Client: The target is a YejG family protein from Erwiniaceae: MVNTLQHSVVHRLPQRYHWCTGPVGQIIEAQTLNGLNSDDDLIGLRLLSHNGESAWETMHMIESALAEIQLVCSVAEWEGEPCLFVHRDDECAATCRLKSFGVGIAEPFLSDRSA

The starting design is an 83-residue minibinder: SKSEASAEIPYLNPYNEDNIKLLLQAVEKGLASGWSREEIIEYFEEAIESYREFAENDKVDEELKKMAKDAIKEYEEIIKRLQ

The two are predicted to dock like this:
């Protein structure tokens, strides 16, 4: 169903992320610049706009579209919003797959680099 | 510091939009937000390298390979204009 995801837009976040153990299970955290730890090396996609009923439903549909091509990814809350996280090695596959559904991808350097 | 949300973020559109124009708009916003020209070029160079590796994988669907090759061409053009 193309029109549900079509024209949705995600922003490729500039940080890298990893999973951490939290009080209720695994939670997501941004990696520090000194990434010598053996943490996951994830990239994040934040939903900027969508045509669906909710941001969470839209991100879960995106998660399913990626799972159809056997990518391991998860939707988790980041800074109060649903974001999709996938290994950096899978970024190209994820991006191409989402574009095939008509999802727009905003480049990471649009993030504010406050002085 | 916090990210500033923008209501007009340029994004790649797979439906027939001029992706070069959209990428140049993204570059302009990045420069205005404090990204240096060199940082933006480095991002595109790393992305190109990743897309090449992806497109050379025999297990990748041909449609996705084509999309990756198109992205490489677009990113190479942006780098040329930034240099």
């Amino acid at each position: 169903m193309v029109n549900t995801l079509q024209h949705s837009v995600v922003h490729r976040l500039p940080q890298r992320y990893h999973w951490c153990t939290g009080p209720v299970g695994q939670i997501i955290e941004a990696q520090t610049l000194n990434g010598l730890n053996s943490d996951d090396d994830l990239i994040g996609l934040r939903l900027l706009s969508h045509n669906g009923e909710s941001a969470w439903e839209t991100m879960h549909m995106i998660e399913s579209a990626l799972a159809e091509i056997q990518l391991v990814c998860s939707v988790a809350e980041w800074e109060g919003e649903p974001c999709l996280f996938v290994h950096r090695d899978d970024e190209c596959a994820a991006t191409c797959r989402l574009k095939s559904f008509g999802v727009g991808i905003a480049e990471p350097f649009l993030s504010d680099r406050s002085a | 510091s916090k990210s500033e949300a923008s209501a007009e973020i340029p994004y790649l559109n797979p439906y027939n939009e001029d992706n070069i124009k959209l990428l140049l708009q993204a570059v302009e916003k990045g420069l205005a937000s404090g990204w240096s020209r060199e940082e933006i070029i480095e991002y595109f160079e790393e992305a190109i390298e990743s897309y090449r590796e992806f497109a050379e994988n025999d297990k990748v669907d041909e449609e996705l390979k084509k999309m990756a090759k198109d992205a490489i061409k677009e990113y190479e053009e942006i780098i040329k204009r930034l240099q």

What does the site look like?

Consultant: It spans a helical stretch of the target from Glu91 to Ser100, strand residues including Val9, Arg12, Gly104 and Ile105, and the segment from Glu107 to Arg113. All structures and binding effects here are predicted, not measured. Each mutant is compared with the parent, meaning the best design so far.

Client: What does Y43I do in the binder's helix 3?

Consultant: Predicted binding is greatly reduced. Tyr43 hydrogen-bonds to target Glu107 and lies against target Pro108 and Phe109. Isoleucine keeps only the Phe109 contact, and binder Trp35 also loses target Pro14. A short hydrophobic side chain apparently cannot replace the ring and its hydroxyl.

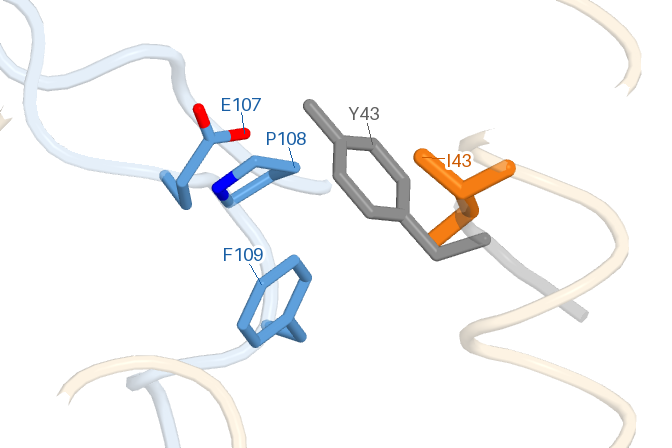
Y43I beside target Glu107, Pro108 and Phe109, with the old side chain gray, the new one orange and target residues blue. The close-ups each come from a single predicted structure, whose polar contacts are dashed; a bond that most other predictions lack is treated as absent in the text.

Client: And Y51I, further along that helix?

Consultant: Computed binding goes down sharply. Tyr51 rests against target Cys92, whereas the mutant cannot be placed with confidence. A branched, shorter side chain may fit poorly here, but that is conjecture.

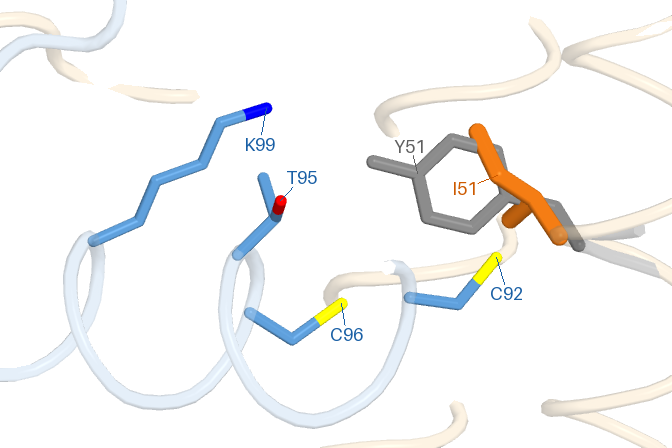
Y51I laid onto the parent's pose, with target Cys92, Thr95, Cys96 and Lys99.

Client: What about Y51N at the same position?

Consultant: It is disfavored by the calculation, though less than isoleucine. Asn51 still meets target Cys92, but the hydrogen bond from binder Tyr75 to target Glu107 disappears. Both replacements suggest that the broad aromatic ring helps seat the binder.

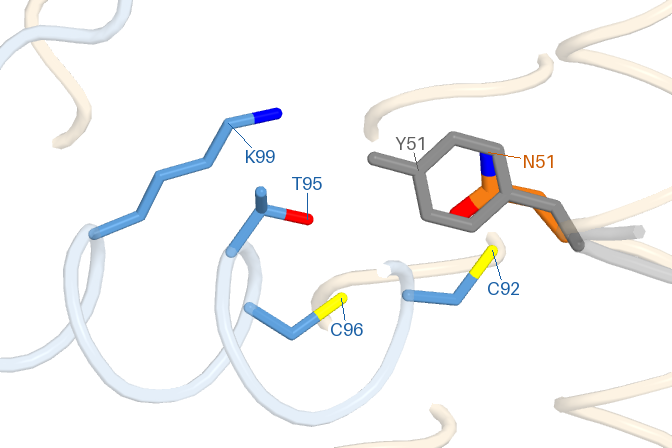
Y51N with target Cys92, Thr95, Cys96 and Lys99.

Client: How does V27E in helix 2 fare?

Consultant: Predicted binding falls a long way. Val27 touches target Phe109, and no reliable pose emerges for the glutamate mutant. A likely cost is putting a carboxylate, which prefers water, against a hydrophobic ring.

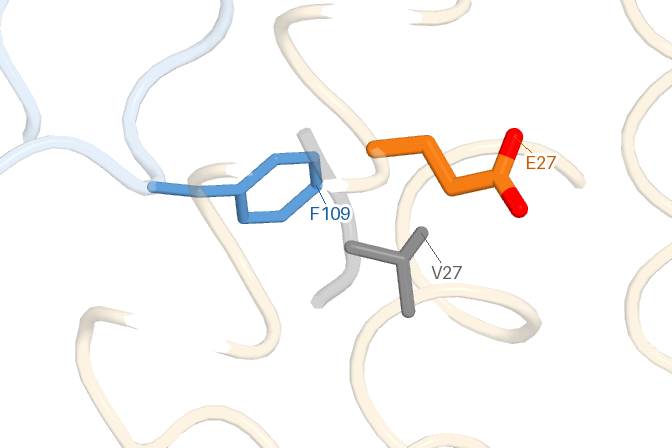
V27E beside target Phe109.

Client: What happens with W35Q, in the loop after helix 2?

Consultant: Computed binding goes down. Tryptophan spreads across target Pro14, Pro108, Phe109 and Arg113 and hydrogen-bonds to the backbone of Ser111. Glutamine retains only Phe109, and the salt bridge from binder Glu39 to target Arg113 goes too. The large indole seems to cover a surface that glutamine cannot.

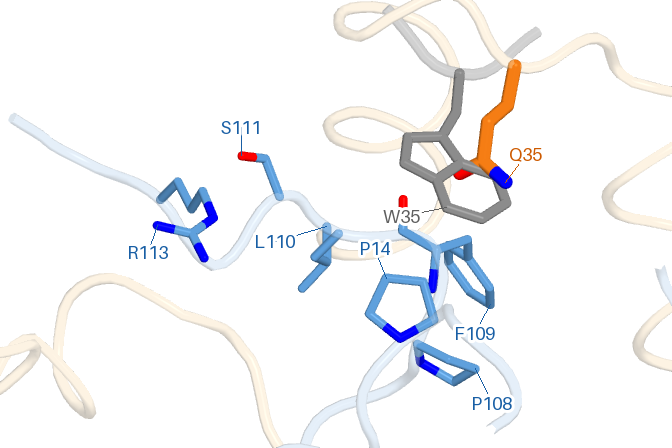
W35Q among target Pro14, Pro108, Phe109, Ser111 and Arg113.

Client: And A47K in helix 3?

Consultant: It is strongly favored by the calculation and becomes the parent. Ala47 has no stable contact, while lysine reaches target Glu91 to form a salt bridge, despite lying near the positive target Arg12. The binder repositions: its Tyr43 and Phe44 settle against target Glu107, its Tyr51 meets target Thr95, and its Tyr11 leaves target Val9, Gly104 and Ala106. The charge pair and the new seating may both contribute.

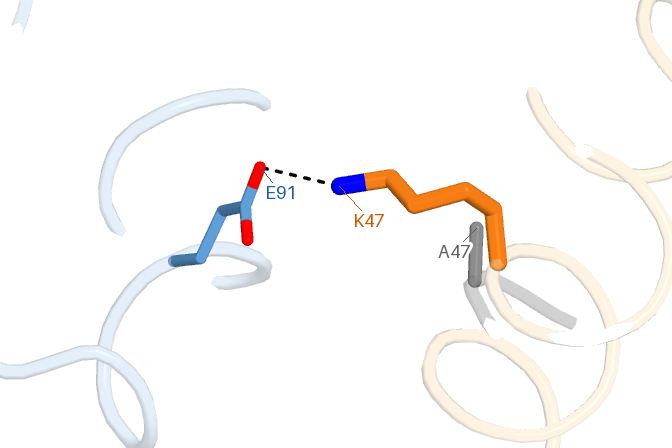
A47K with target Glu91.

Client: With Lys47 in place, what does D18F in helix 2 do?

Consultant: Predicted binding is essentially unchanged, so the parent stays. Asp18 has no lasting partner, whereas phenylalanine lies against target His7, Val9 and Gly104. Binder Leu22 gains target Val9, binder Ala26 gains target Phe109, and binder Lys47 is no longer near target Arg12. These contacts look helpful and do not explain the flat result.

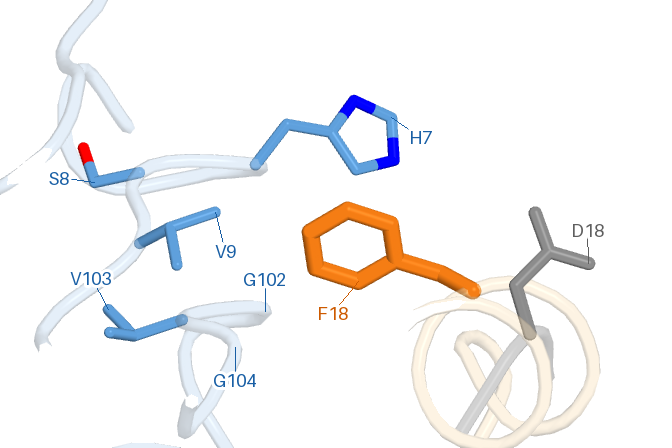
D18F near target His7, Val9 and Gly104.

Client: What about L22I, also in helix 2?

Consultant: The calculation disfavors it. Leu22 contacts target Gly104; isoleucine adds target Val9 and Ala106, and binder Ala26 meets target Glu107 as the pose moves. Branching next to the backbone may force a less suitable fit, even though more of the target is touched.

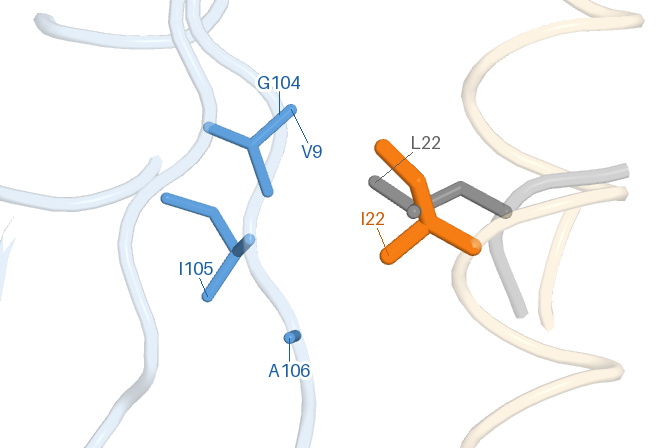
L22I with target Val9, Gly104, Ile105 and Ala106.

Client: How does S50D in helix 3 come out?

Consultant: Computed binding drops steeply. Serine and aspartate both only graze target Cys92, but the binder shifts. Its Trp35 trades target Phe109 for Leu110, its Lys29 loses Leu110, and its Tyr43 stops packing against target Glu107. New contacts from binder Asn19 to target Lys99 and binder Ala26 to target Phe109 apparently do not compensate. Why the charge has this effect is unclear.

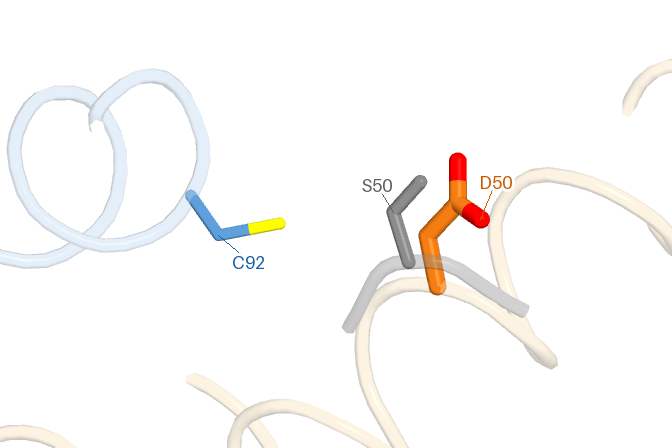
S50D beside target Cys92.

Client: Back at position 43, what does Y43D do?

Consultant: Predicted binding is reduced. Aspartate gives up tyrosine's hydrogen bond and packing at target Glu107 and its contact with Pro108, and scarcely reaches Phe109. The pose changes, and the losses include the bridge from binder Lys47 to target Glu91. As with isoleucine on the earlier parent, the missing ring and hydroxyl probably matter, and an acid near Glu107 may add repulsion.

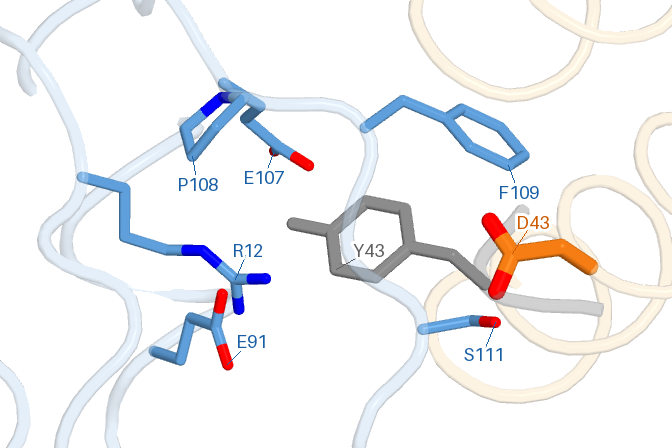
Y43D with target Arg12, Glu91, Glu107, Pro108 and Phe109.

Client: And A26P in helix 2?

Consultant: This mutant is disfavored by the calculation. Ala26 brushes target Glu107, Phe109 and Leu110, while proline sits against Leu110. The altered pose adds contacts, including a salt bridge from binder Lys47 to target Glu107. The cost may instead lie within the binder, since proline lacks the backbone NH that a helix uses for hydrogen bonding.

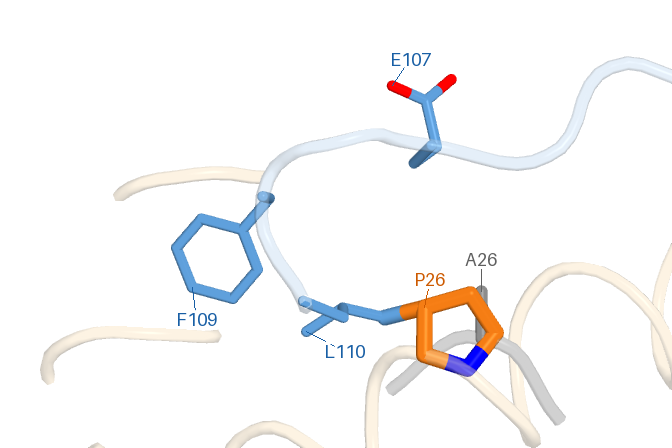
A26P near target Glu107, Phe109 and Leu110.

Client: What is the effect of E63Q in helix 4?

Consultant: There is a large fall in computed binding. Glu63 only skims target Ser100, and glutamine has no persistent contact. The binder moves, with its Tyr11 returning to target Val9 and Gly104 while its Tyr43 and Phe44 lose their packing against target Glu107. That partly undoes the seating seen with A47K, though the faint local contact does not explain why.

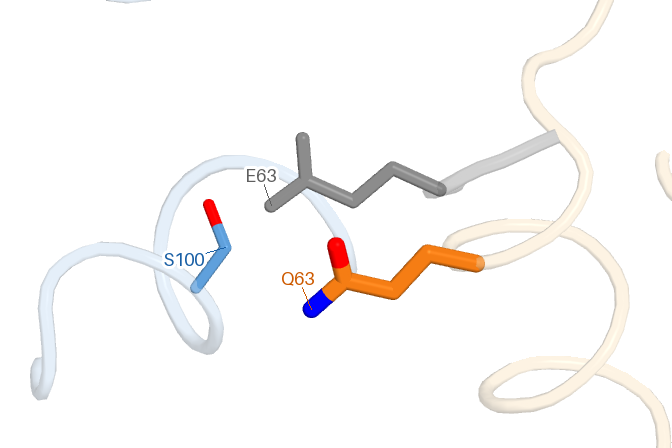
E63Q beside target Ser100.

Client: What about Y11Q, in the loop before helix 2?

Consultant: Predicted binding stays about level, and the mutation is not kept. Neither side chain engages the target consistently. Tyr11 leaves the interface when Lys47 arrives, which probably explains the tolerance in this parent.

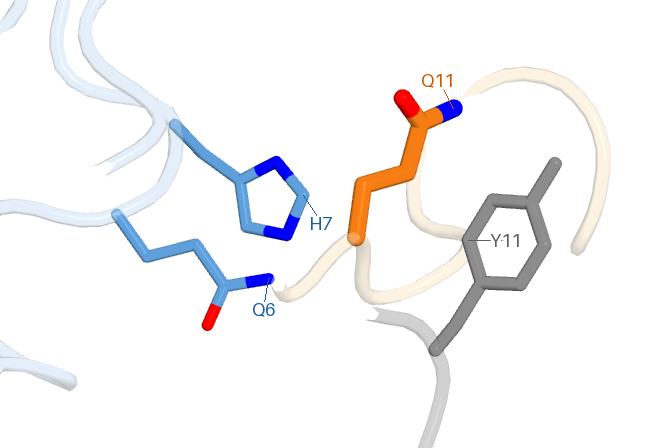
Y11Q with the parent laid onto the mutant's pose, near target Gln6 and His7.

Client: How does N19G in helix 2 fare?

Consultant: The calculation strongly disfavors it. Asn19 lightly touches target Lys99, and glycine holds no contact. The pose shifts and binder Glu74 loses its salt bridge to that lysine. Glycine's flexibility may loosen the helix and so disturb its neighbors.

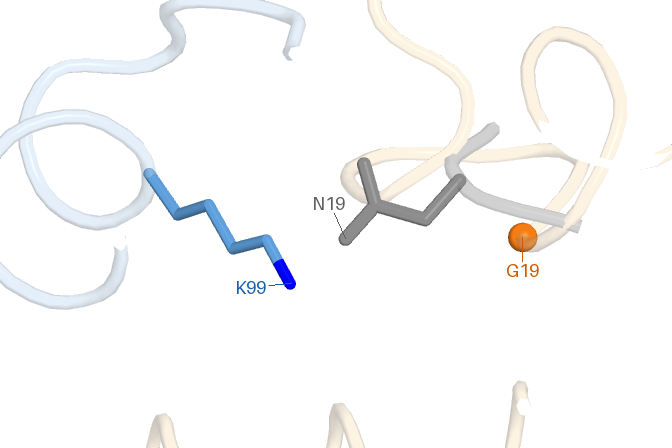
N19G with target Lys99.

Client: And A71T in helix 4?

Consultant: Computed binding goes up, and this mutant, which also carries A47K, becomes the parent. Alanine hardly reaches target Lys99, while threonine hydrogen-bonds to it. Binder Leu22 also gains target Val9. The small hydroxyl-bearing side chain plausibly gives the lysine's charged tip a partner without crowding it.

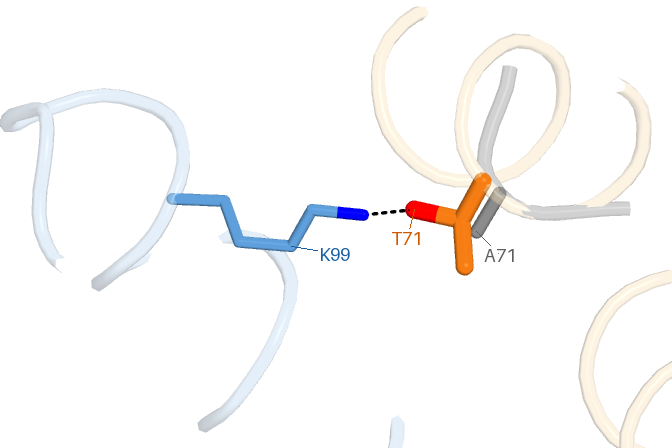
A71T beside target Lys99.

Client: On that parent, what does L22S in helix 2 do?

Consultant: It reduces predicted binding. Leu22 now lies across target Val9, Gly104 and Ile105, and serine maintains none of this. The binder shifts, and its Phe44 loses target Glu107. Serine is probably too small and polar to cover this strand surface.

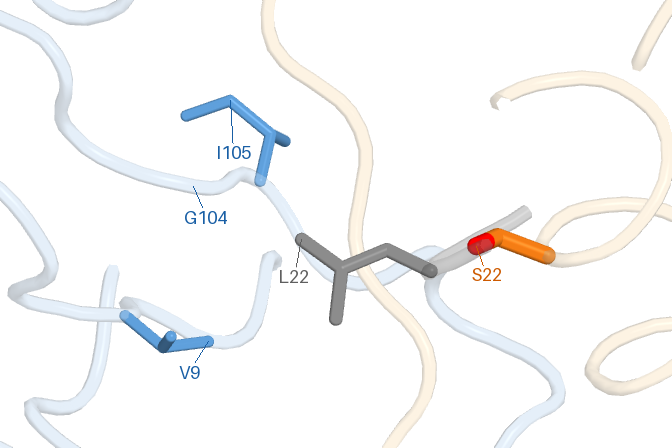
L22S with target Val9, Gly104 and Ile105.

Client: And L22N?

Consultant: Computed binding goes far down. Asparagine also loses leucine's contacts. In the new pose binder Tyr11 returns to the target strands, but binder Phe44, Tyr51 and Glu74 part from target Glu107, Thr95 and Lys99, respectively. Taken with isoleucine and serine, this suggests that the position needs leucine's shape as well as its hydrophobicity.

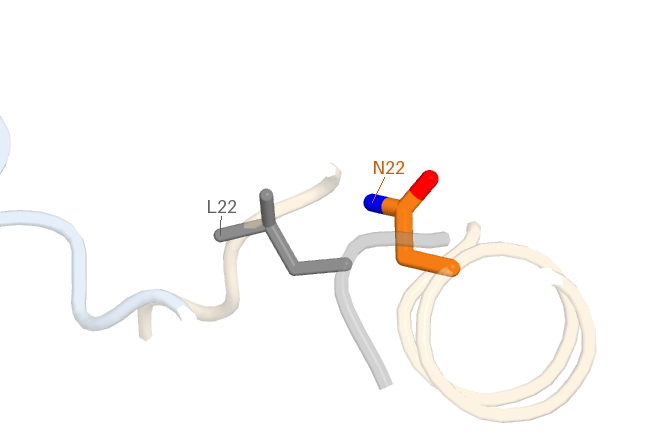
L22N with the parent laid onto the mutant's pose and no target residue close enough to draw.

Client: What happens with E74Q in helix 4?

Consultant: Predicted binding is reduced. Glutamate's salt bridge to target Lys99 becomes a neutral hydrogen bond. As the pose moves, binder Lys29 loses target Leu110, binder Glu39 loses its bridge to target Arg113, and binder Tyr43 no longer packs against target Glu107. Since the two side chains are similar in shape, the charge seems to be what counts.

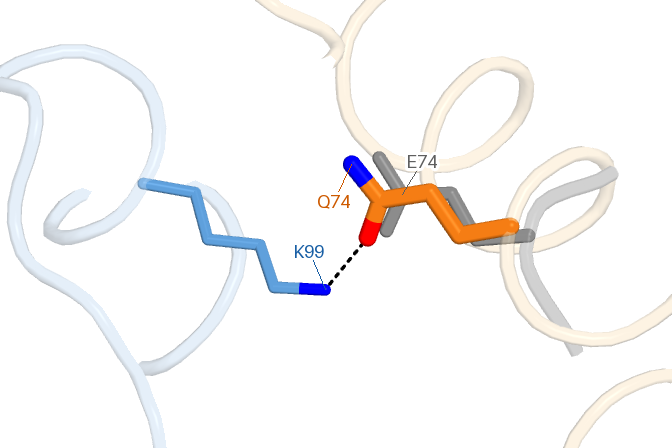
E74Q with target Lys99.

Client: Which design is best overall?

Consultant: The one carrying A47K and A71T. Its predicted binding is greatly improved over the start, and its interface is modelled with confidence. Its sequence is: SKSEASAEIPYLNPYNEDNIKLLLQAVEKGLASGWSREEIIEYFEEKIESYREFAENDKVDEELKKMAKDTIKEYEEIIKRLQ

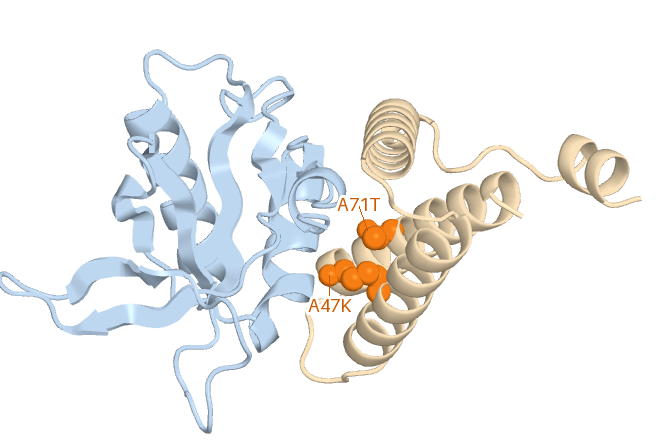
The whole final complex, with the target pale blue, the binder pale orange and the side chains changed by A47K and A71T as orange spheres.

Client: So what does this target want from a binder?

Consultant: The predictions favor hydrophobic cover combined with well-placed polar partners. Around target Phe109 they favor large aromatics at binder Trp35 and Tyr43, alongside Ile40 and Phe44, with the hydroxyls of binder Tyr43 and Tyr75 bonding to target Glu107. The target helix bearing Cys92 and Cys96 is covered by binder Tyr51, Phe54, Leu64 and Met67, although only Tyr51 among these is probed by mutation. Against the target strands, leucine is the preferred residue at binder position 22.

For the target's charges, they favor a lysine at binder position 47 to reach Glu91, and a threonine at 71 with a glutamate at 74 to meet Lys99. Binder Glu39 also pairs with target Arg113.

They disfavor shrinking the aromatics at binder positions 35, 43 and 51, putting acids at 27 or 50, neutralizing Glu63 or Glu74, making position 22 polar or branched near the backbone, and placing glycine at 19 or proline at 26. Extra contacts alone are no assurance of better predicted binding. The computed gains come where an alanine with little or no contact gives way to a side chain that complements a nearby target charge.